# A nanobody against a bacterial nucleotidyltransferase domain-containing protein

Target sequence: MIKQKYQKELNKLSKQIIENYKPEKIILFGSLANGKIGEDSDIDLLVVKNTKKDYWQRVKDISKAIGNISIDVPKDIINITPKELKHRLSIGDYFVKDIINHGKVIYEKH

Starting nanobody, numbered sequentially along the chain: EVQLVESGGGLVQAGGSLRLSCVASGIIDEDSLQAWYRQPPGNERDWVATIMGDGPYYADSVKGRFTVSRDNAKNTLYLQMNSLEPEDTATYYCWDFENNIWGQGTLVTVSS

Computed backbone of the complex, before any changes:
Amino acid sequence: MIKQKYQKELNKLSKQIIENYKPEKIILFGSLANGKIGEDSDIDLLVVKNTKKDYWQRVKDISKAIGNISIDVPKDIINITPKELKHRLSIGDYFVKDIINHGKVIYEKH
Amino acid sequence: EVQLVESGGGLVQAGGSLRLSCVASGIIDEDSLQAWYRQPPGNERDWVATIMGDGPYYADSVKGRFTVSRDNAKNTLYLQMNSLEPEDTATYYCWDFENNIWGQGTLVTVSS
């Protein structure tokens, strides 16, 4: 089943990020969060981590955290710090606002 | 069509315990990603716990006090809430990823 395939892949991806990258929050957004899962769907995650590393370093750290596991569906991982998130919301970034308002938090550390 | 029904809420004194249930009316995959959320009065819905893959994961505010578990034979997700505090007052909701459905919620009120 397509939904069960995406659920399995989401579980694998989330576990690696939680255990190895150790973010403060993961928000599922997009079609998976809305239940409209098709063959062209992506796993869309917003990954929030409090760190002084810049964007590119965070991309590399997340890639290392995922490691060599095979994720058999497309994924789109957006990383952001709490400070960047607060700033984006303060200037009315619709993309970020949509994720916060319509996404599903699946993991949060205080 | 799968439906979720939460139950087990009520009025409890601080320090007390409650066990919430979320019963599914249909078959849900044993590995289904399911989560508990809560909505305090006048506030937005907050994440409480997720069960997915190998682990339950908890919000830090409830870690050590709340335990999520699942009984697949009964299609039921549980939230055991111990050492309750007034800040735990909220309507508690369960969510199922596979079917993208919410229950109607069960109100928990913790009095000081």

All structures and outcomes here are a model's predictions, and none comes from an experiment.

## The CDR2 and CDR3 contacts

Problem: Round 1 makes the swap M52S in CDR2. How does it compare with the baseline, which is the best design so far?

Solution: It ranks lower. The binder's Met52 rests against the target's Ser14 and Ile106, and serine is probably too short to fill that space. The model cannot place the variant reliably, so its new contacts are unknown.

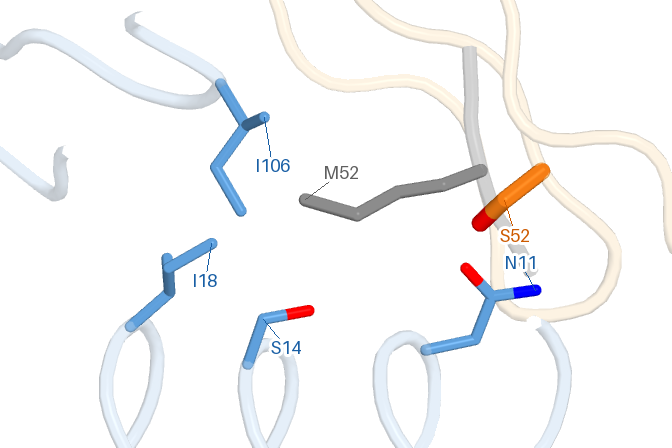
M52S near the target's Asn11, Ser14, Ile18 and Ile106, with the old side chain gray, the new one orange and target residues blue. Only one of the repeated predictions is pictured each time, with dashes for its possible hydrogen bonds; only those that persist from model to model count as bonds in the text.

Problem: What if round 2 combines T50L in CDR2 with W95Y, F97H and E98D in CDR3?

Solution: The variant ranks far lower and has no dependable pose. In the baseline, Thr50 hydrogen-bonds to the backbone of the target's Ile106, which leucine's side chain cannot do. Trp95 lies on the target's Lys104, Glu98 bonds to its Gln4, and Phe97 nestles among its Gln7, Leu10, Leu28, Leu32 and Ile37. Any of these disturbances could be responsible.

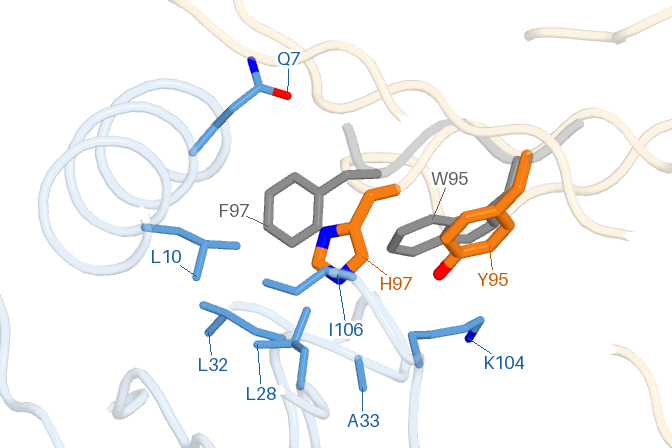
F97H and W95Y laid onto the baseline pose, near the target's Leu10, Leu28, Leu32 and Lys104.

Problem: Round 3 turns to CDR1. What does D31Y do?

Solution: It is predicted to weaken binding. Asp31 only grazes the target's Gln7 and Asn11, and the variant's placement is uncertain, so the contacts offer no explanation.

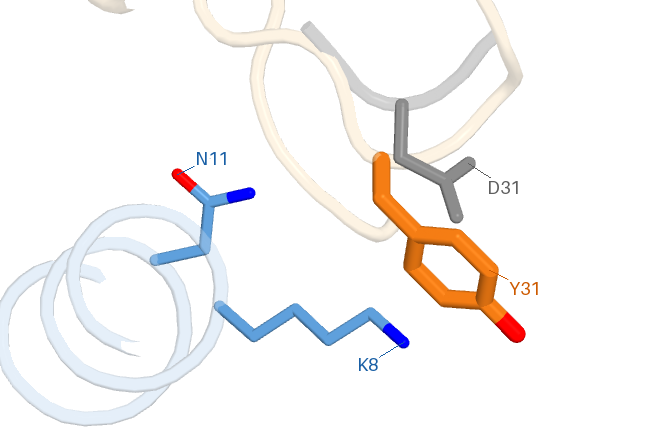
D31Y beside the target's Lys8 and Asn11.

Problem: How does round 4 fare, with G53D in CDR2 and F97M, E98L and N99E in CDR3?

Solution: By the model, it is less likely to bind, and no clear pose emerges. Gly53 only brushes the target's Asn11, and Asn99 has no regular partner. Removing the well-packed Phe97 ring or the Glu98 hydrogen bond might matter, but the swaps cannot be judged separately.

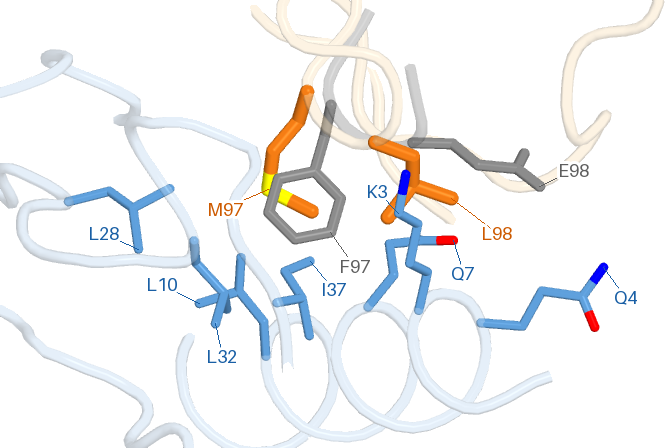
F97M and E98L near the target's Lys3, Gln4, Gln7, Leu10 and Leu28.

Problem: Round 5 pairs M52L with D54T. What follows for these CDR2 swaps?

Solution: The pair is far inferior by the score, and its pose is unresolved. Neutral threonine cannot keep Asp54's salt bridge to the target's Lys15, while branched leucine may fit less well than flexible methionine against the target's Ser14 and Ile106.

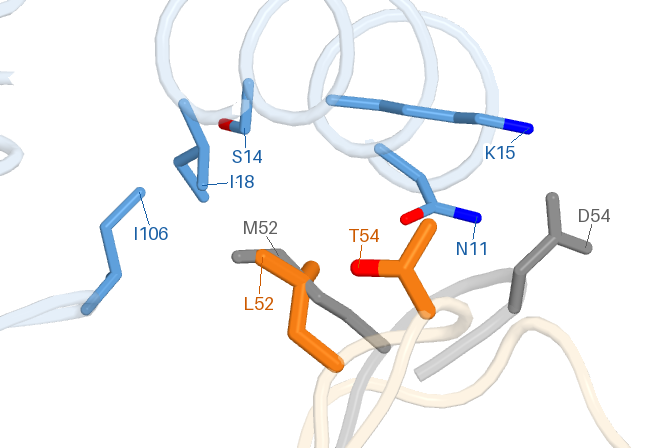
M52L and D54T near the target's Ser14, Lys15 and Ile106.

Problem: Where does round 6 land, with D31N in CDR1 and W95Y, F97W and E98Q in CDR3?

Solution: It ranks far lower, with no trustworthy placement. Tryptophan may crowd the target's leucines around position 97, and tyrosine offers its Lys104 a smaller ring than Trp95 does. The swaps at 31 and 98 keep their shape but shed a charge, with unknown effect.

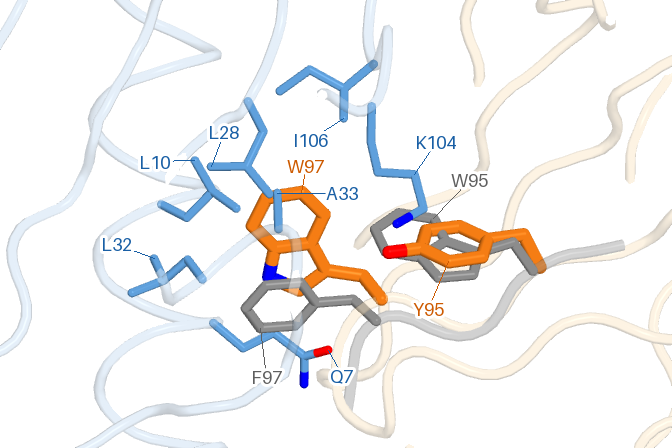
F97W and W95Y laid onto the baseline pose, near the target's Leu10, Leu28, Leu32 and Lys104.

## CDR1 and the neighboring loops

Problem: What happens in round 7 with the CDR1 swap L33Q?

Solution: A large weakening of binding is predicted, and the model settles on no pose. Leu33 packs against the target's Leu10 and makes a backbone hydrogen bond to its Gln7. Glutamine has the same backbone, so the likelier problem is a polar amide on a hydrophobic surface.

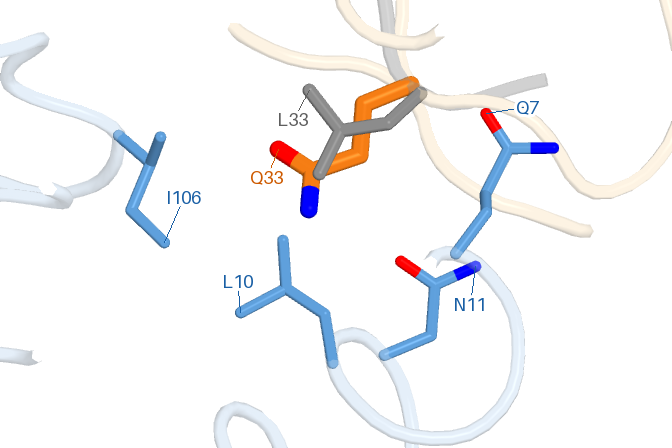
L33Q laid onto the baseline pose, near the target's Gln7, Leu10, Asn11 and Ile106.

Problem: Round 8 spreads D29F, D31Y, G53D and N99E across the three CDRs. With what result?

Solution: The design ranks far lower and cannot be placed with confidence. Asp29 only skims the target's Gln4 and Gln7, and the other three positions touch lightly at most. D31Y is already unfavorable alone, but lost contacts do not account for the size of this drop.

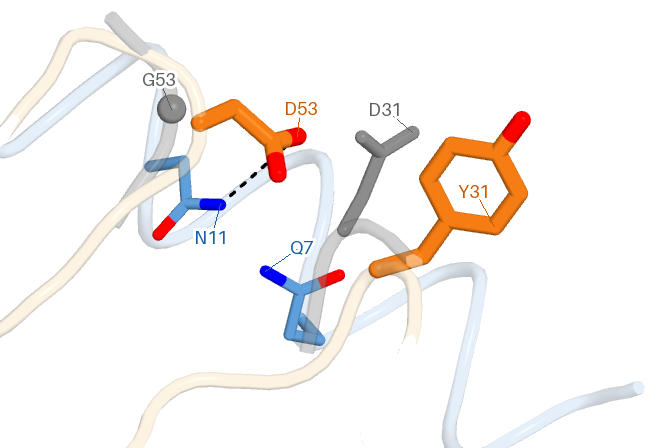
D31Y and G53D beside the target's Gln7 and Asn11.

Problem: How do D29K, L33E, D54S and N100S perform together in round 9?

Solution: They leave the design much less likely to bind, by the model, and its pose is uncertain. A charge replaces the leucine facing the target's Leu10, plausibly repeating the trouble of round 7. The variant also gives up Asp54's salt bridge and alters Asn100, which bonds to the backbone of the target's Asn34 and lies against its Gly35.

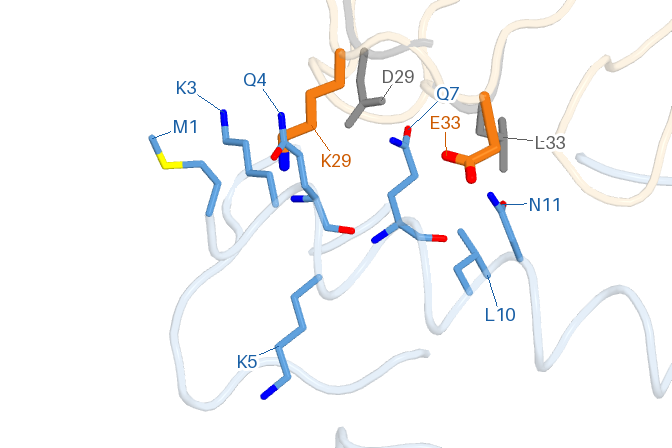
L33E and D29K laid onto the baseline pose, near the target's Gln4, Gln7 and Leu10.

## Along the target's N-terminal helix

Problem: Round 10 makes E98L alone in CDR3. What is the effect?

Solution: It ranks far higher and becomes the baseline. Glu98's hydrogen bond to the target's Gln4 gives way to leucine packing on its Lys3, Gln4 and Gln7. Those polar residues have hydrocarbon stems, which probably suit leucine well.

CDR1 adjusts too. The binder's Ser32 loses its bond to the target's Gln7, while Asp31 gains a backbone bond there and a salt bridge to the target's Lys8. E98L also appears in round 4, showing how companion swaps can hide a useful one.

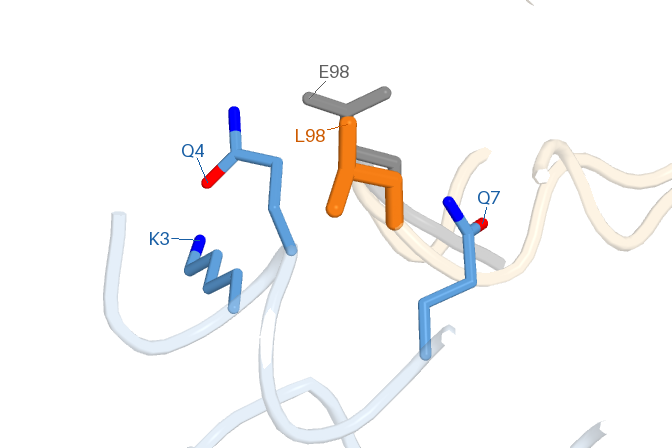
E98L beside the target's Lys3, Gln4 and Gln7.

Problem: In round 11, how does M52I sit with this baseline?

Solution: It is far inferior by the score. Met52 here touches the target's Asn11 and Ser14, whereas isoleucine touches Asn11 and Ile106. The binder's Leu33 and Thr50 gain packing on that Ile106, but Trp47 loses it, and CDR1 loses packing on the target's Gln7 and Lys8. Isoleucine's branch near the backbone may shift how the binder sits.

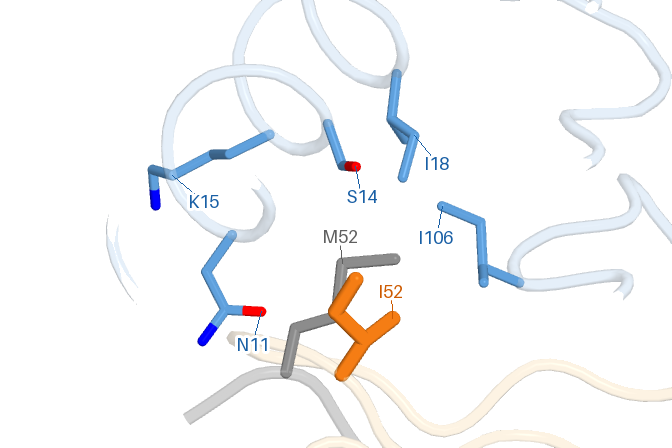
M52I near the target's Asn11, Ser14, Lys15 and Ile106.

Problem: What does G53D do by itself in round 12?

Solution: It is predicted to weaken binding. Aspartate, like glycine, makes only glancing contact with the target's Asn11, so the contacts leave the loss unexplained. An unpartnered charge is one possible cost.

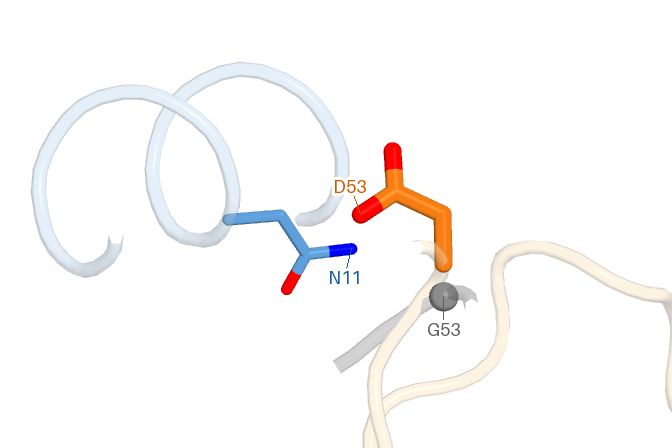
G53D beside the target's Asn11.

Problem: Round 13 combines G53D with N100D in CDR3. Where does that rank?

Solution: It ranks lower than the baseline. Asp53 still merely brushes the target's Asn11. Asp100 keeps its packing on the target's Asn34 and Gly35, moves its hydrogen bond from the backbone of the first to that of the second, and forms a salt bridge with the target's Lys104. G53D is unfavorable alone, so it may explain the decline.

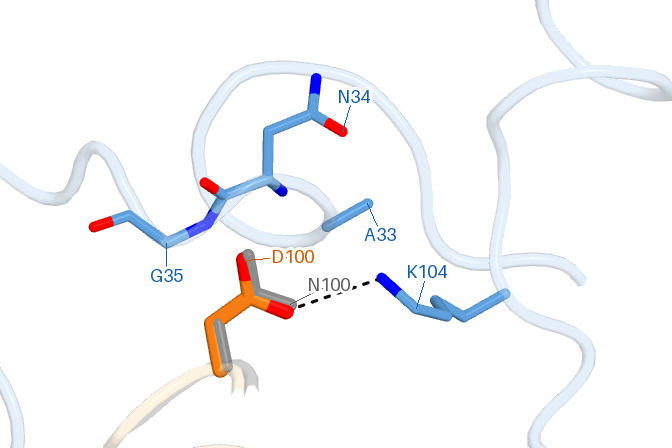
N100D near the target's Ala33, Asn34, Gly35 and Lys104.

Problem: What comes of D31N, M52I, G55S and F97Q in round 14?

Solution: The combination is superior by the score, and all four swaps carry forward. Gln97 keeps Phe97's packing on the target's Leu10 and Leu28 and, though it touches fewer residues, adds a hydrogen bond to the backbone of its Leu32. Asn31 retains a backbone bond to the target's Asn11 but lets go of Gln7 and Lys8.

The target's Lys15 loses its salt bridge with Asp54. Instead it hydrogen-bonds to Ser55, where glycine had no steady partner, and to the backbone of Ile52, which also packs against it. The binder's Tyr57 gains a bond to the target's Glu19, and Leu33 trades the target's Gln7 for its Ile106. No single swap can take the credit, but the contrast with round 11 suggests that Ile52 depends on its company.

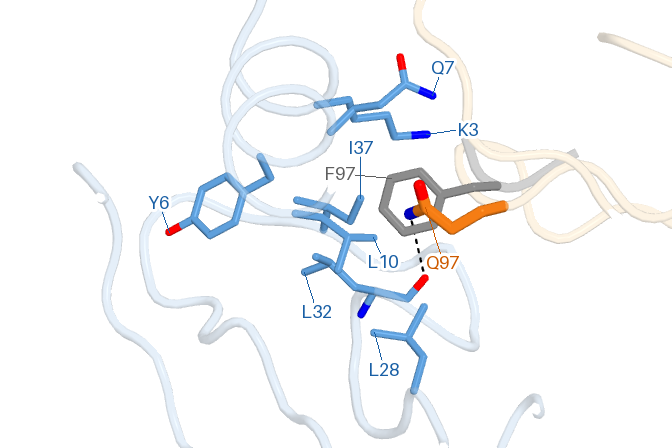
F97Q near the target's Leu10, Leu28, Leu32 and Ile37.

## Around the target's Leu10, Ile106 and Lys104

Problem: How does the design respond to L33H and W95I in round 15?

Solution: It ranks far lower, without a reliable pose. Leu33 now spans the target's Leu10 and Ile106, a greasy site that may disfavor polar histidine. Isoleucine also lacks the broad ring that Trp95 lays against the target's Lys104. Either loss could dominate.

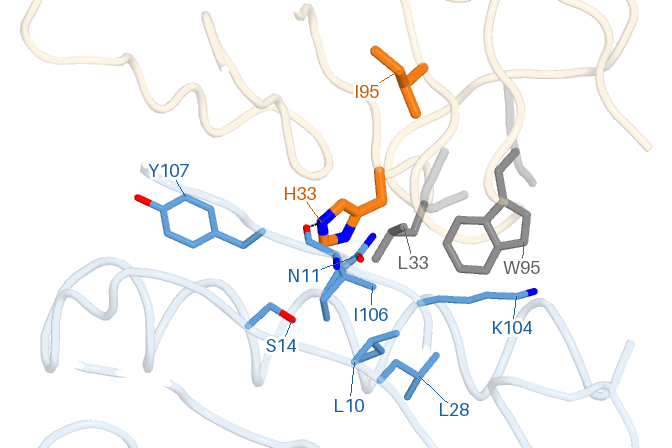
L33H and W95I laid over the target's Leu10, Lys104 and Ile106.

Problem: Round 16 pairs L33Y with I52L. What is the verdict?

Solution: By the model, it is far less likely to bind, and its placement is unclear. Tyrosine may bring an unsatisfied hydroxyl to the target's Leu10 and Ile106. Leucine branches differently from Ile52 and could upset the fit against the target's Asn11 and Lys15.

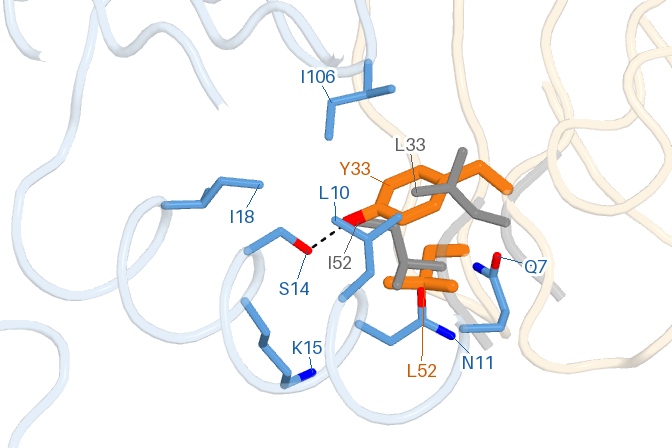
L33Y and I52L near the target's Leu10, Asn11, Lys15 and Ile106.

Problem: What about N31F and L33F in CDR1, with G53Q and Y58K in CDR2, in round 17?

Solution: The variant ranks about level, so the baseline stays. Phe33 keeps the packing on the target's Leu10 and Ile106 and adds Asn11, suggesting that a nonpolar ring fits here. Phe31 lies along the target's Gln4, Gln7 and Lys8, and Gln53 bonds to its Asn11. Position 58 loses a faint touch on the target's Glu108. The gains may be offset elsewhere, as Ile52 loses its backbone bond to the target's Lys15 and Gln97 its packing on the target's Leu10.

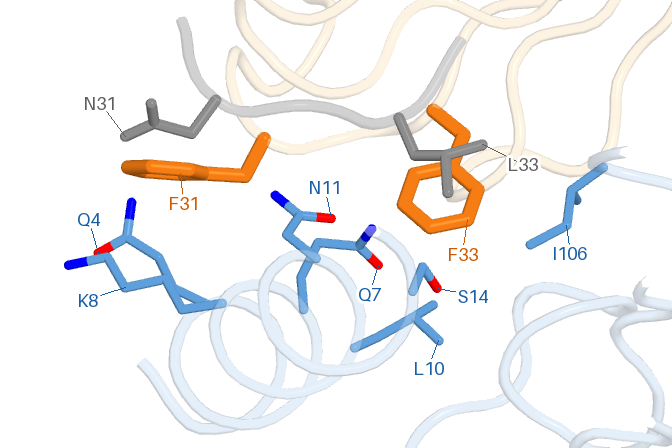
L33F and N31F near the target's Gln7, Lys8, Leu10, Asn11 and Ile106.

Problem: Round 18 introduces N99D and N100D in CDR3. What do they do?

Solution: They are predicted to strengthen binding, and both are kept. Position 99, previously without a steady partner, forms a salt bridge with the target's Lys3. Asp100 gives up hydrogen bonds to the target's Asn34 backbone and Lys104, forms a salt bridge with that lysine, and packs on the target's Ala33 and Asn34. Matching acids to lysines probably outweighs Gln97's lost contact with the target's Leu28, though neither swap is tested alone.

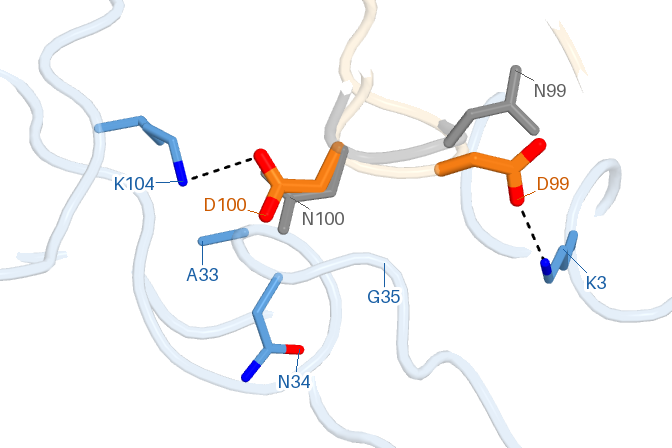
N99D and N100D near the target's Lys3, Ala33, Asn34 and Lys104.

## What this target wants from a binder

The best design comes from round 18. It carries D31N, M52I, G55S, F97Q, E98L, N99D and N100D, ranks far higher than the start, and has a confidently modelled interface.

Its sequence: EVQLVESGGGLVQAGGSLRLSCVASGIIDENSLQAWYRQPPGNERDWVATIIGDSPYYADSVKGRFTVSRDNAKNTLYLQMNSLEPEDTATYYCWDQLDDIWGQGTLVTVSS

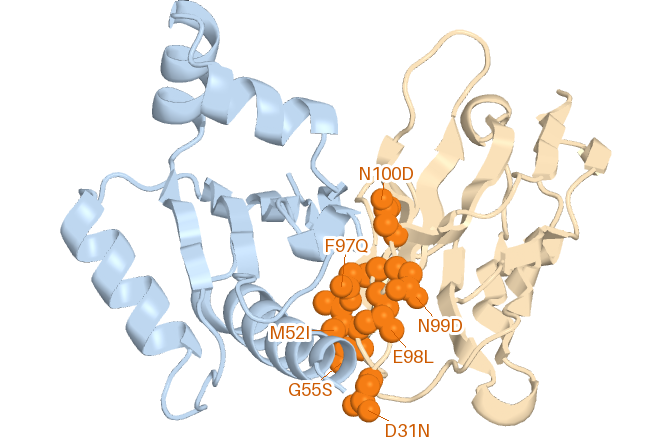
The whole final complex, with the target pale blue, the binder pale orange and side chains that differ from the start as orange spheres.

The predictions favor nonpolar side chains at two binder positions: leucine at 98, against the target's Lys3 and Gln7, and leucine or perhaps phenylalanine at 33, against its Leu10 and Ile106. They also favor aspartates at 99 and 100 as a pair, facing the target's Lys3 and Lys104. Asn31, Ile52, Ser55 and Gln97 are supported as a set, with Gln97 combining packing and a hydrogen bond to the target's backbone.

The binder's Tyr37, Trp47, Thr50, Tyr57, Asp60, Trp95 and Trp102 hold the target's stretch from Lys104 to His110 through aromatic packing and hydrogen bonds to its backbone. None is swapped alone, so their individual worth is unknown.

The predictions argue against polar or charged groups at 33, aspartate at 53 and lone swaps of Met52 to serine or isoleucine. Every variant that replaces Trp95 also ranks far lower, though always alongside other swaps.